The target was a DUF2019 domain-containing protein from Colwelliaceae: MDDFIELADLHTATDYADKNSVKNANVVADKMSEIVNSLNSSTEVEKYLSLLTHPNAGSWVAFLLADLSTISKKQKDLCIKKVKSIADGDDVNSFGAQMWLSERGF

The starting nanobody, numbered sequentially along its chain, was: QVKLEESGGGLVQAGGSLRLSCAASGRTFIIYAMGWFRQTPGKERELVAAIARYVDVIHYADSVKGRFTISRDNAKSTVYLQMNSLKPEDTAVYYCAAWKSSLRLEYWGPGTQVTVSS

A model of the two together, with the target as the first chain:
């Protein structure tokens, strides 16, 4: 779980004017996806849900956990609530959250 | 892979208009959300406008609402930014971007300069 937080923090340092920085940011994003996709129980998912309030990791947790087949309805509802909160903002993450919600019918 | 190329930048007087184009190569572009970012020297890139891939979701920064219009033409693999009522504070390098996920910006263009003189 500390590895996940470190990856989320690293992603915030992306320099979008630098192709190598963007490539590294995509590698970091892939690693976070791999960690979440390896979770195979609602107990492990519950452990990661504590990060929903984390300033850098919260959005990653919300989007990634909500799509897991192992997530319970209650756990998924917490993630969706976070995504809706992100969607109310005014940045690229907010647009992504709006698109994510619309594609899933929420 | 997707390659993005911006065009249509240049020098314009305040109150004028420009239309930016971003040509995407590759059949996969239609599955991407497309957007425009801009960057002034010493500042981070800001999202200007974005348009969804499959659904009618469009976003504008507050500073450009009512003045800028984003659109896409899937047949031409092109996204546009119509920029009306330009102000000196709109002066920036404008970058086209593409992404499939709310968490991952995958592709960027090299940028096109827009300069608005007073």
């Amino acid at each position: 779980m500390d590895d996940f937080i470190e990856l989320a923090d690293l992603h915030t340092a992306t320099d979008y004017a630098d192709k190598n920085s963007v490539k590294n940011a995509n590698v970091v994003a892939d690693k976070m996806s791999e960690i979440v996709n390896s979770l195979n129980s609602s107990t492990e998912v519950e452990k990661y849900l504590s990060l929903l309030t984390h300033p850098n990791a919260g959005s990653w947790v919300a989007f990634l956990l909500a799509d897991l087949s192992t997530i319970s309805k209650k756990q998924k509802d917490l993630c969706i609530k976070k995504v809706k909160s992100i969607a109310d903002g005014d940045d690229v993450n907010s647009f992504g959250a709006q698109m994510w919600l619309s594609e899933r019918g929420f | 892979q997707v390659k993005l190329e911006e065009s249509g930048g240049g020098l314009v007087q305040a109150g004028g208009s420009l239309r930016l184009s971003c040509a995407a190569s590759g059949r996969t572009f239609i599955i991407y959300a497309m957007g425009w970012f801009r960057q002034t020297p010493g500042k981070e890139r800001e999202l200007v406008a974005a348009i969804a891939r499959y659904v009618d979701v469009i976003h504008y920064a507050d500073s450009v609402k009512g003045r800028f219009t984003i659109s896409r033409d899937n047949a031409k693999s092109t996204v546009y930014l119509q920029m009306n009522s330009l102000k000196p504070e709109d002066t920036a390098v404008y970058y086209c971007a593409a992404w499939k996920s709310s968490l991952r910006l995958e592709y960027w263009g090299p940028g096109t300069q827009v300069t608005v003189s007073s």

All structures and binding outcomes here were predicted by computation, and none was measured in an assay.

## Design 1: Ala52 to Ser

Ala52 lay in CDR2 of the starting binder, which had no reliable pose from which to read contacts. If tested, the Ser variant was predicted to come out far ahead, and it became the baseline. Ser52 only grazed target Phe95 and Met99, too little to explain the gain.

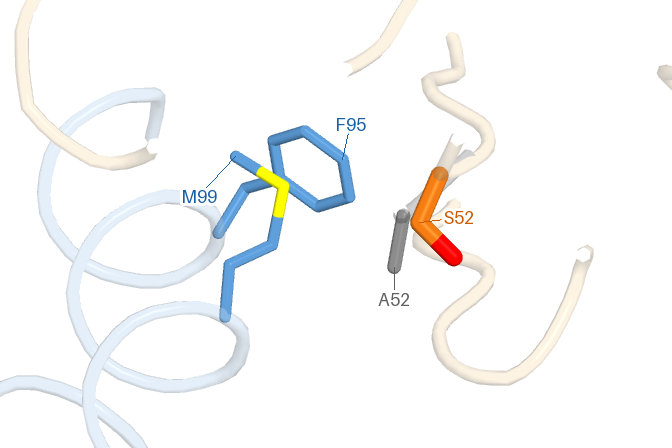
Ala52 to Ser beside target Phe95 and Met99, with the old side chain gray, the new one orange and target residues blue. Each close-up shows one of several predicted models, with close polar atoms joined by dashes; a bond that most other predictions lack is treated as absent in the text.

## Design 2: Tyr32 to Arg, Ala33 to Gly

In CDR1, Tyr32 had rested on target Met99, and Ala33 on Phe95 and Met99. The predicted effect on binding was favorable, and both swaps joined the baseline. Arg32 formed a salt bridge with target Glu103, while Gly33 only brushed its neighbors. Charge pairing, extra room or both may have helped.

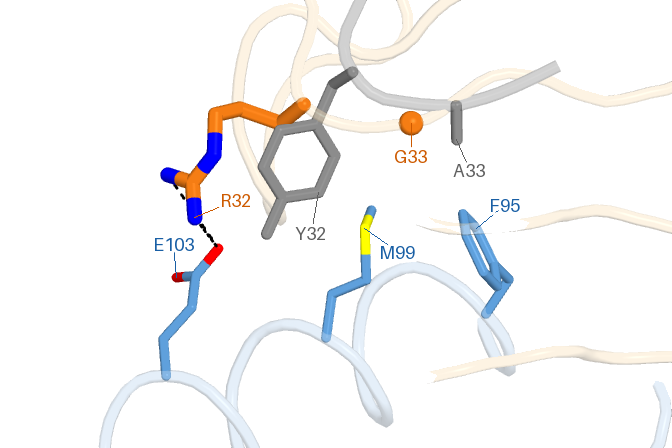
Tyr32 to Arg and Ala33 to Gly, with target Phe95, Met99 and Glu103.

## Design 3: Gly33 to Val, Leu103 to Gly

Gly33 had skimmed target Phe95 and Met99, while Leu103 in CDR3 lay against target Phe63 and Trp100. Versus the baseline, this variant was predicted to be a far weaker binder. Val33 pressed on Met99, Gly103 made only faint contacts, and the pose shifted. Crowding at one site and lost hydrophobic packing at the other were both plausible causes.

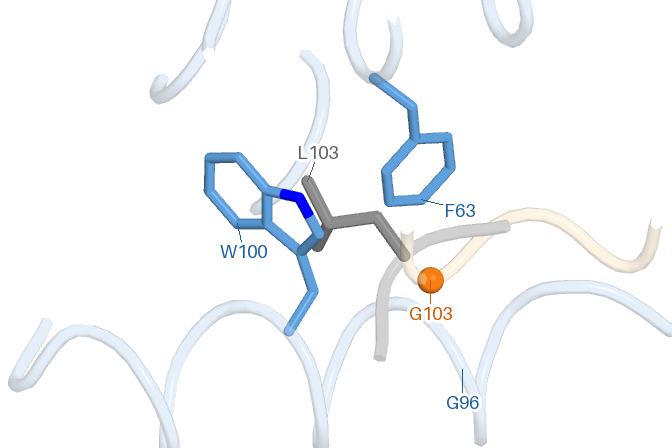
Leu103 to Gly near target Phe63, Gly96 and Trp100, with the old binder laid onto the new pose.

## Design 4: Val57 to Leu, Ser101 to Gly

Val57 in CDR2 had contacted target Phe95, Gln98 and Met99, and Ser101 in CDR3 just reached Met99. For this pair, the model expected binding to fall. Leu57 kept the same partners and Gly101 had no stable one. The binder moved, losing the hydrogen bonds from its His59 and Asp62 to target Gln98 and Asp90, perhaps because of leucine's bulk or a looser loop.

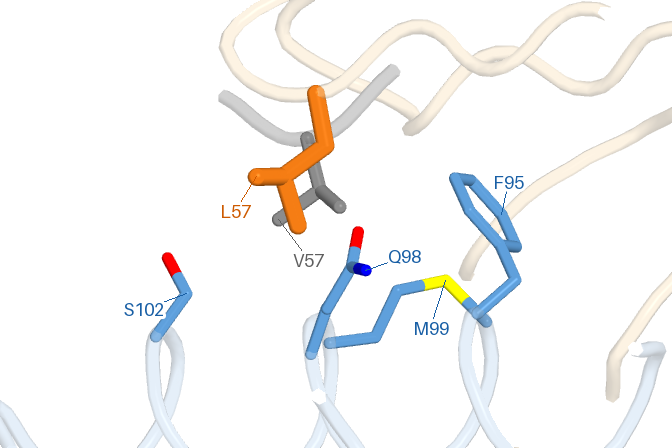
Val57 to Leu, with target Phe95, Gln98, Met99 and Ser102.

## Design 5: Gly33 to Ser, Ser101 to His

Both old residues had lightly touched target Met99, and Gly33 also Phe95. Making these swaps sent predicted binding sharply down. No reliable pose emerged, so contacts could not show which swap was responsible.

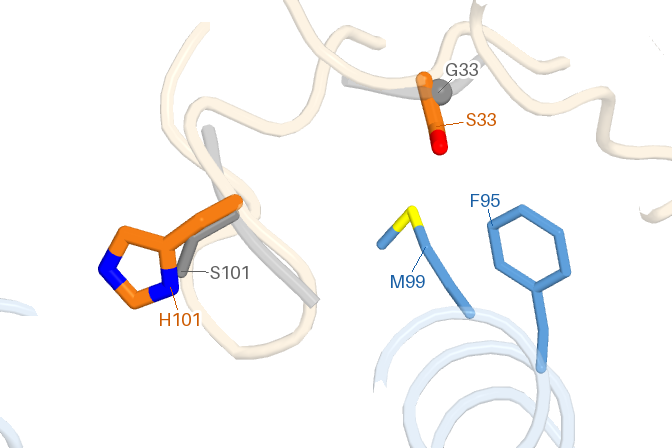
Gly33 to Ser and Ser101 to His, with target Phe95 and Met99.

## Design 6: Ser101 to Ile, Ser102 to Val

Binder Ser101 had grazed target Met99, while binder Ser102 sat against Met99 and Trp100 and hydrogen-bonded to Glu103. In a test, this design would be expected to finish behind the baseline. Ile101 found no lasting partner, and Val102 lay against target Gly96, Met99 and Trp100. Valine has no hydroxyl to offer Glu103, which may have been part of the cost.

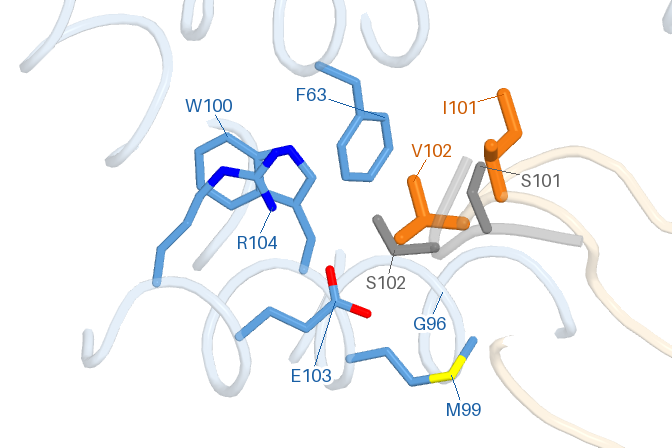
Ser101 to Ile and Ser102 to Val, with target residues including Gly96, Met99, Trp100 and Glu103.

## Design 7: Ala50 to Phe, Ile51 to Val

In CDR2, Ala50 had sat against target Phe95, which Ile51 scarcely reached. The computed verdict was strongly unfavorable. The variant had no dependable pose, possibly because a phenyl ring could not fit where a methyl group had, although neither swap was tried alone.

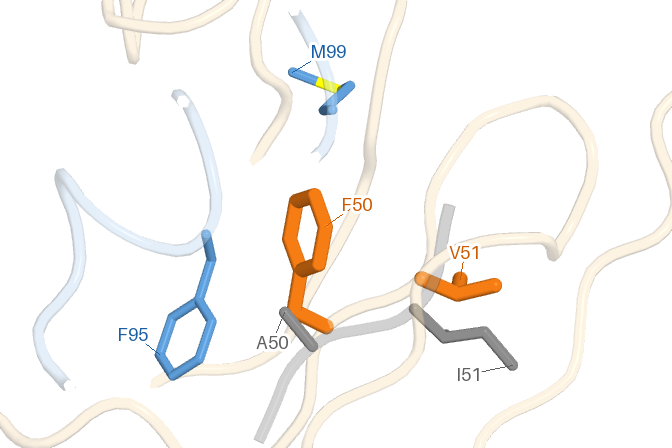
Ala50 to Phe and Ile51 to Val, with target Phe95 and Met99.

## Design 8: Arg32 to His, Ile58 to Thr

Arg32 had paired with target Glu103, and Ile58 in CDR2 had brushed target Gln98. Against the baseline, the variant was modelled as the weaker binder. His32 made a hydrogen bond to Glu103 in place of the salt bridge, while Thr58 stayed marginal. Histidine, shorter and mostly neutral, probably suited the carboxylate less well.

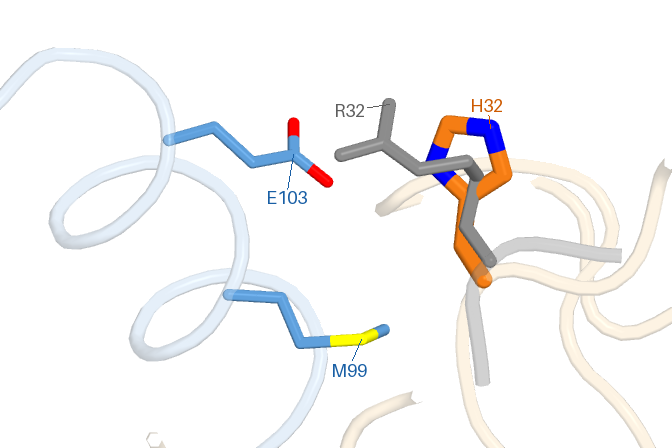
Arg32 to His, with target Met99 and Glu103.

## Design 9: Gly33 to Phe, Arg104 to Lys

Gly33 had lightly met target Phe95 and Met99. Binder Arg104 in CDR3 had a salt bridge to target Asp30 and a hydrogen bond to the Asn26 backbone. Here the model expected binding to fall steeply. Phe33 leaned on target Met99 and Glu103, and Lys104 kept only the salt bridge. The ring's bulk or the loss of arginine's broader hydrogen bonding could have been responsible.

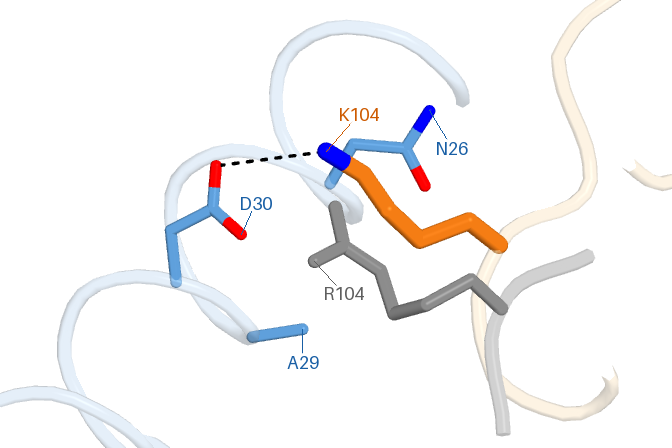
Arg104 to Lys, with target Asn26, Ala29 and Asp30.

## Design 10: Gly33 to Arg

Gly33, at the edge of target Phe95 and Met99, was now swapped alone. With arginine there, predicted binding went far down. No trustworthy pose remained, suggesting that the site could not house a long, charged side chain.

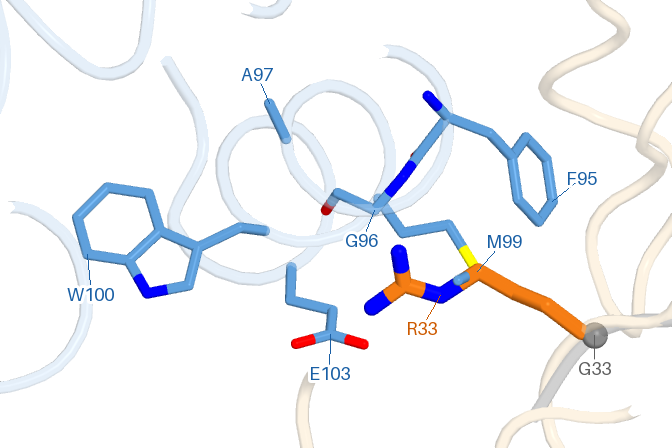
Gly33 to Arg laid onto the earlier pose, near target Phe95, Met99, Trp100 and Glu103.

## Design 11: Arg32 to Met, Ile51 to Trp

Arg32 had held target Glu103, and Ile51 had skimmed target Phe95. If assayed, the pair was predicted to trail the baseline by a wide margin. Met32 lay against target Met99 and Glu103 without pairing charges, and Trp51 still hardly reached Phe95. The missing charge may have mattered, or tryptophan may have distorted CDR2.

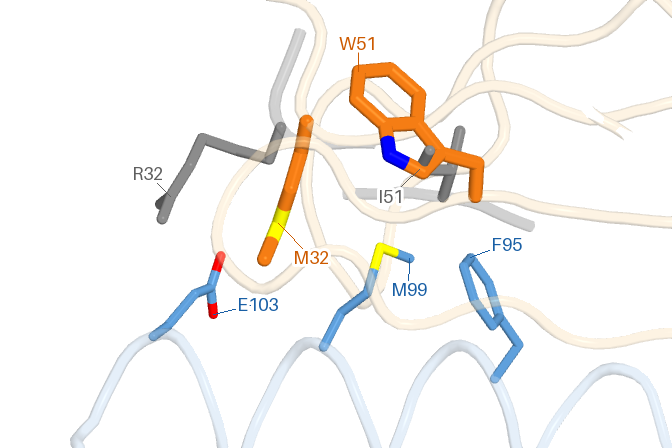
Arg32 to Met and Ile51 to Trp, with target Phe95, Met99 and Glu103.

## Design 12: Arg32 to Pro

This swap changed only Arg32, the salt-bridge partner of target Glu103. Its predicted effect was unfavorable. Pro32 made only glancing contact with target Met99 and Glu103. That supported a role for arginine's reach and charge, though proline also constrains the backbone.

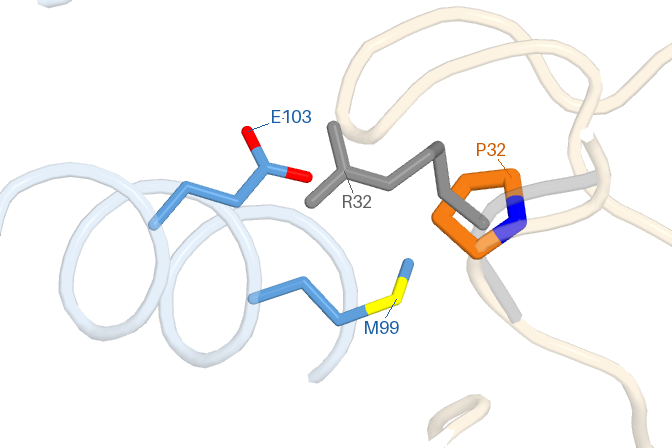
Arg32 to Pro, with target Met99 and Glu103.

## Design 13: Val55 to Leu, Leu103 to Ile

Val55 in CDR2 had lacked a consistent contact, while Leu103 lay on target Phe63 and Trp100. Compared with the baseline, this was predicted to be the stronger binder, and both swaps were carried forward. Leu55 reached target Met99, and Ile103 kept Phe63. Added hydrophobic cover on Met99 was a plausible reason, though neither swap was isolated. The gain came despite losing Arg32's salt bridge and a hydrogen bond from binder Asp56 to target Ser102.

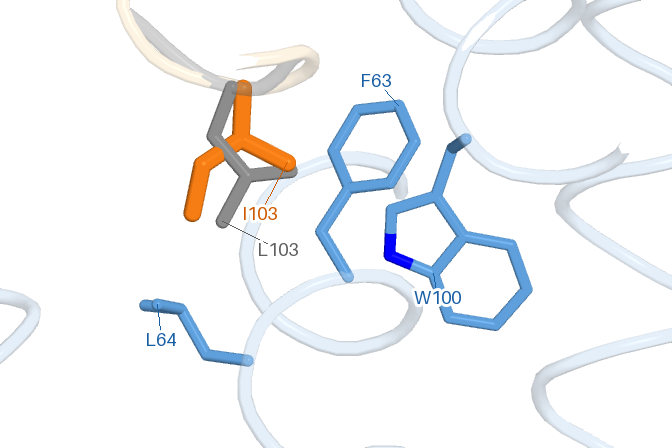
Leu103 to Ile, with target Phe63, Leu64 and Trp100.

## Design 14: Gly33 to Arg

In the new baseline, Gly33 brushed only target Phe95. Putting arginine there drove computed binding far down again. The pose was once more uncertain, so the updated loops had apparently made no room for it.

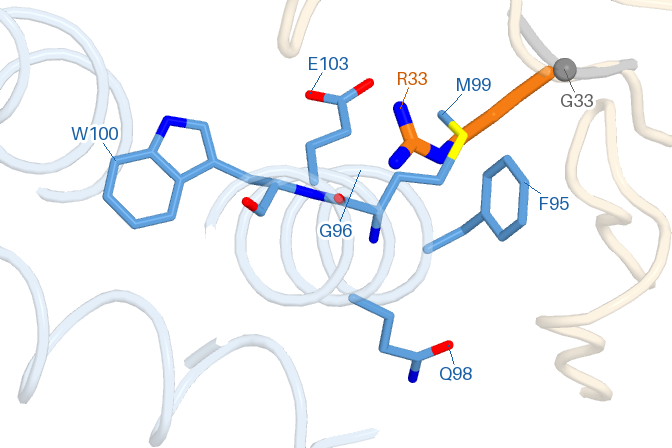
Gly33 to Arg laid onto the earlier pose, near target Phe95, Gln98, Met99 and Glu103.

## Design 15: Ile103 to Thr

Ile103 had rested against target Phe63. If tested, the Thr variant was expected to come out about level with the baseline, which stayed unchanged. Thr103 contacted target Trp60 and Phe63, although hydrogen bonds were lost elsewhere. Threonine is branched like isoleucine and may have preserved enough of the fit.

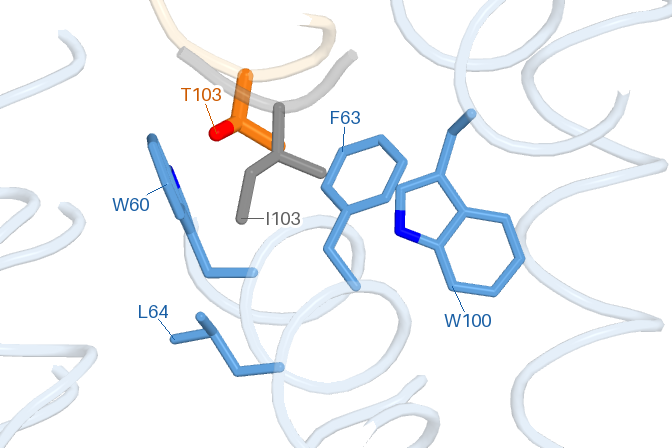
Ile103 to Thr, with target Trp60, Phe63, Leu64 and Trp100.

## Design 16: Met34 to Gly, Lys100 to Arg

Neither Met34 in CDR1 nor Lys100 in CDR3 had steadily touched the target. The modelled effect on binding was unfavorable. Their replacements made no steady contact either, but binder Leu55 lost target Met99. The cause was probably indirect, since this methionine usually supports a nanobody's core.

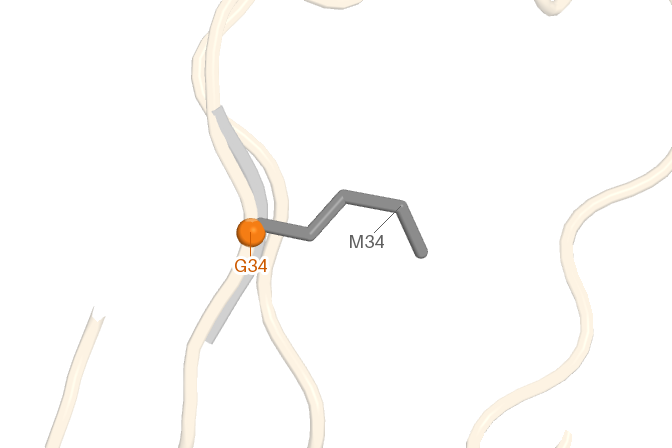
Met34 to Gly, with no target residue near enough to draw.

## Design 17: Ile30 to Glu, Lys100 to Arg

Ile30 in CDR1, like Lys100, had no regular target partner. Next to the baseline, the variant was predicted to bind more weakly. Neither new residue engaged the target, and binder Leu55 again left Met99. Arg100 was shared with the previous design, but the contacts did not establish it as the cause.

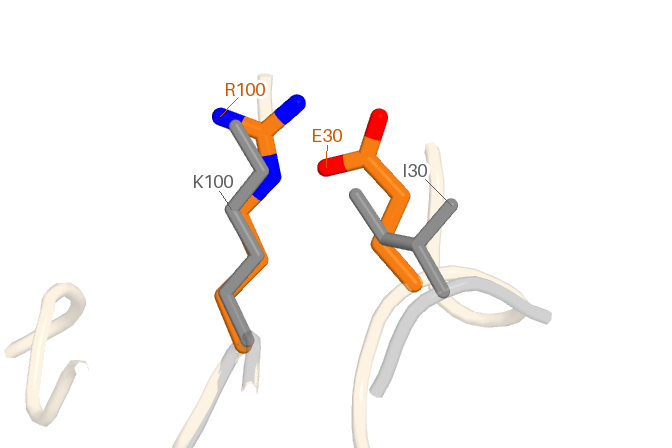
Ile30 to Glu and Lys100 to Arg, with no target residue near enough to draw.

## Design 18: Gly33 to Leu, Arg104 to His

Gly33 had grazed target Phe95, and binder Arg104 had engaged target Asn26, Ala29 and Asp30. For these swaps, the model expected a large fall in binding. In a shifted pose, Leu33 met target Met99 and His104 moved to target Ser59, Trp60, Phe63 and Asn93. Bulk at position 33, the lost salt bridge or both may have displaced the binder.

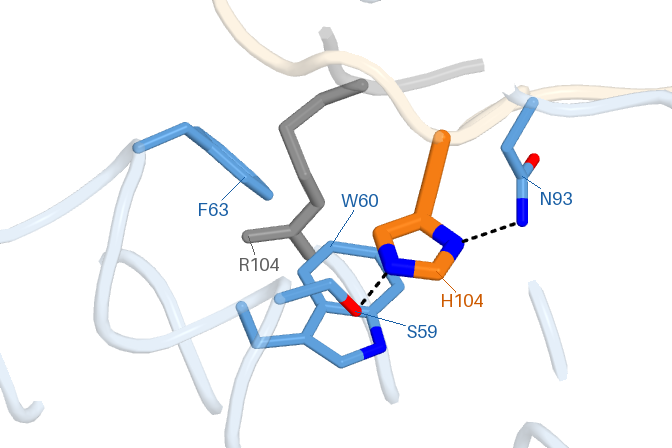
Arg104 to His near target Ser59, Trp60, Phe63 and Asn93, with the old binder laid onto the new pose.

## What the predictions favored

Design 13 was the best overall and was predicted to bind far better than the start. It carried Tyr32 to Arg, Ala33 to Gly, Ala52 to Ser, Val55 to Leu and Leu103 to Ile: QVKLEESGGGLVQAGGSLRLSCAASGRTFIIRGMGWFRQTPGKERELVAAISRYLDVIHYADSVKGRFTISRDNAKSTVYLQMNSLKPEDTAVYYCAAWKSSIRLEYWGPGTQVTVSS

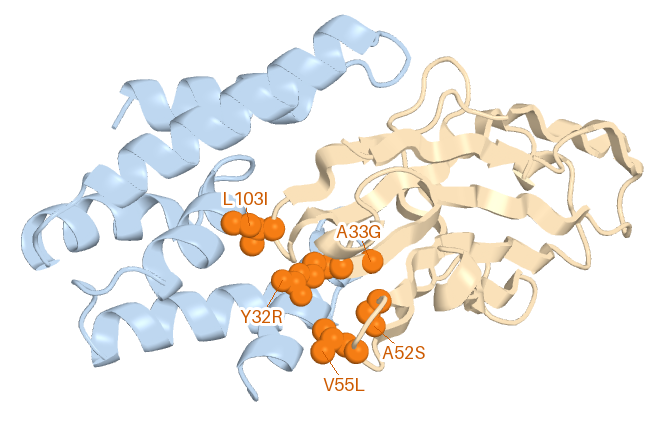
The final complex, with the target pale blue, the binder pale orange and side chains that differ from the start as orange spheres.

The confidently modelled interface centered on target Phe95 and Met99, covered by binder Ala50, Ser52, Leu55, Val57, His59 and Trp99. The predictions favored mostly hydrophobic cover here, with small residues at 50 and 52. Serine at 52 was the only gain traced to a single swap. Beside target Phe63, either isoleucine or threonine served at binder position 103.

Around this patch, the favored design offered polar partners: binder Arg104 for target Asp30 and Asn26, the hydroxyl of binder Ser102 for target Glu103, and framework Arg45 for target Tyr16. Arginine was also preferred at binder position 32, even though its salt bridge did not persist.

Above all, the predictions favored keeping glycine at binder position 33. Every design that replaced it fared far worse, though only arginine was tried alone. More tentatively, since the evidence came from paired swaps, they argued against large aromatic rings at 50 or 51 and against disturbing binder Lys100, Ser101, Ser102 or Arg104.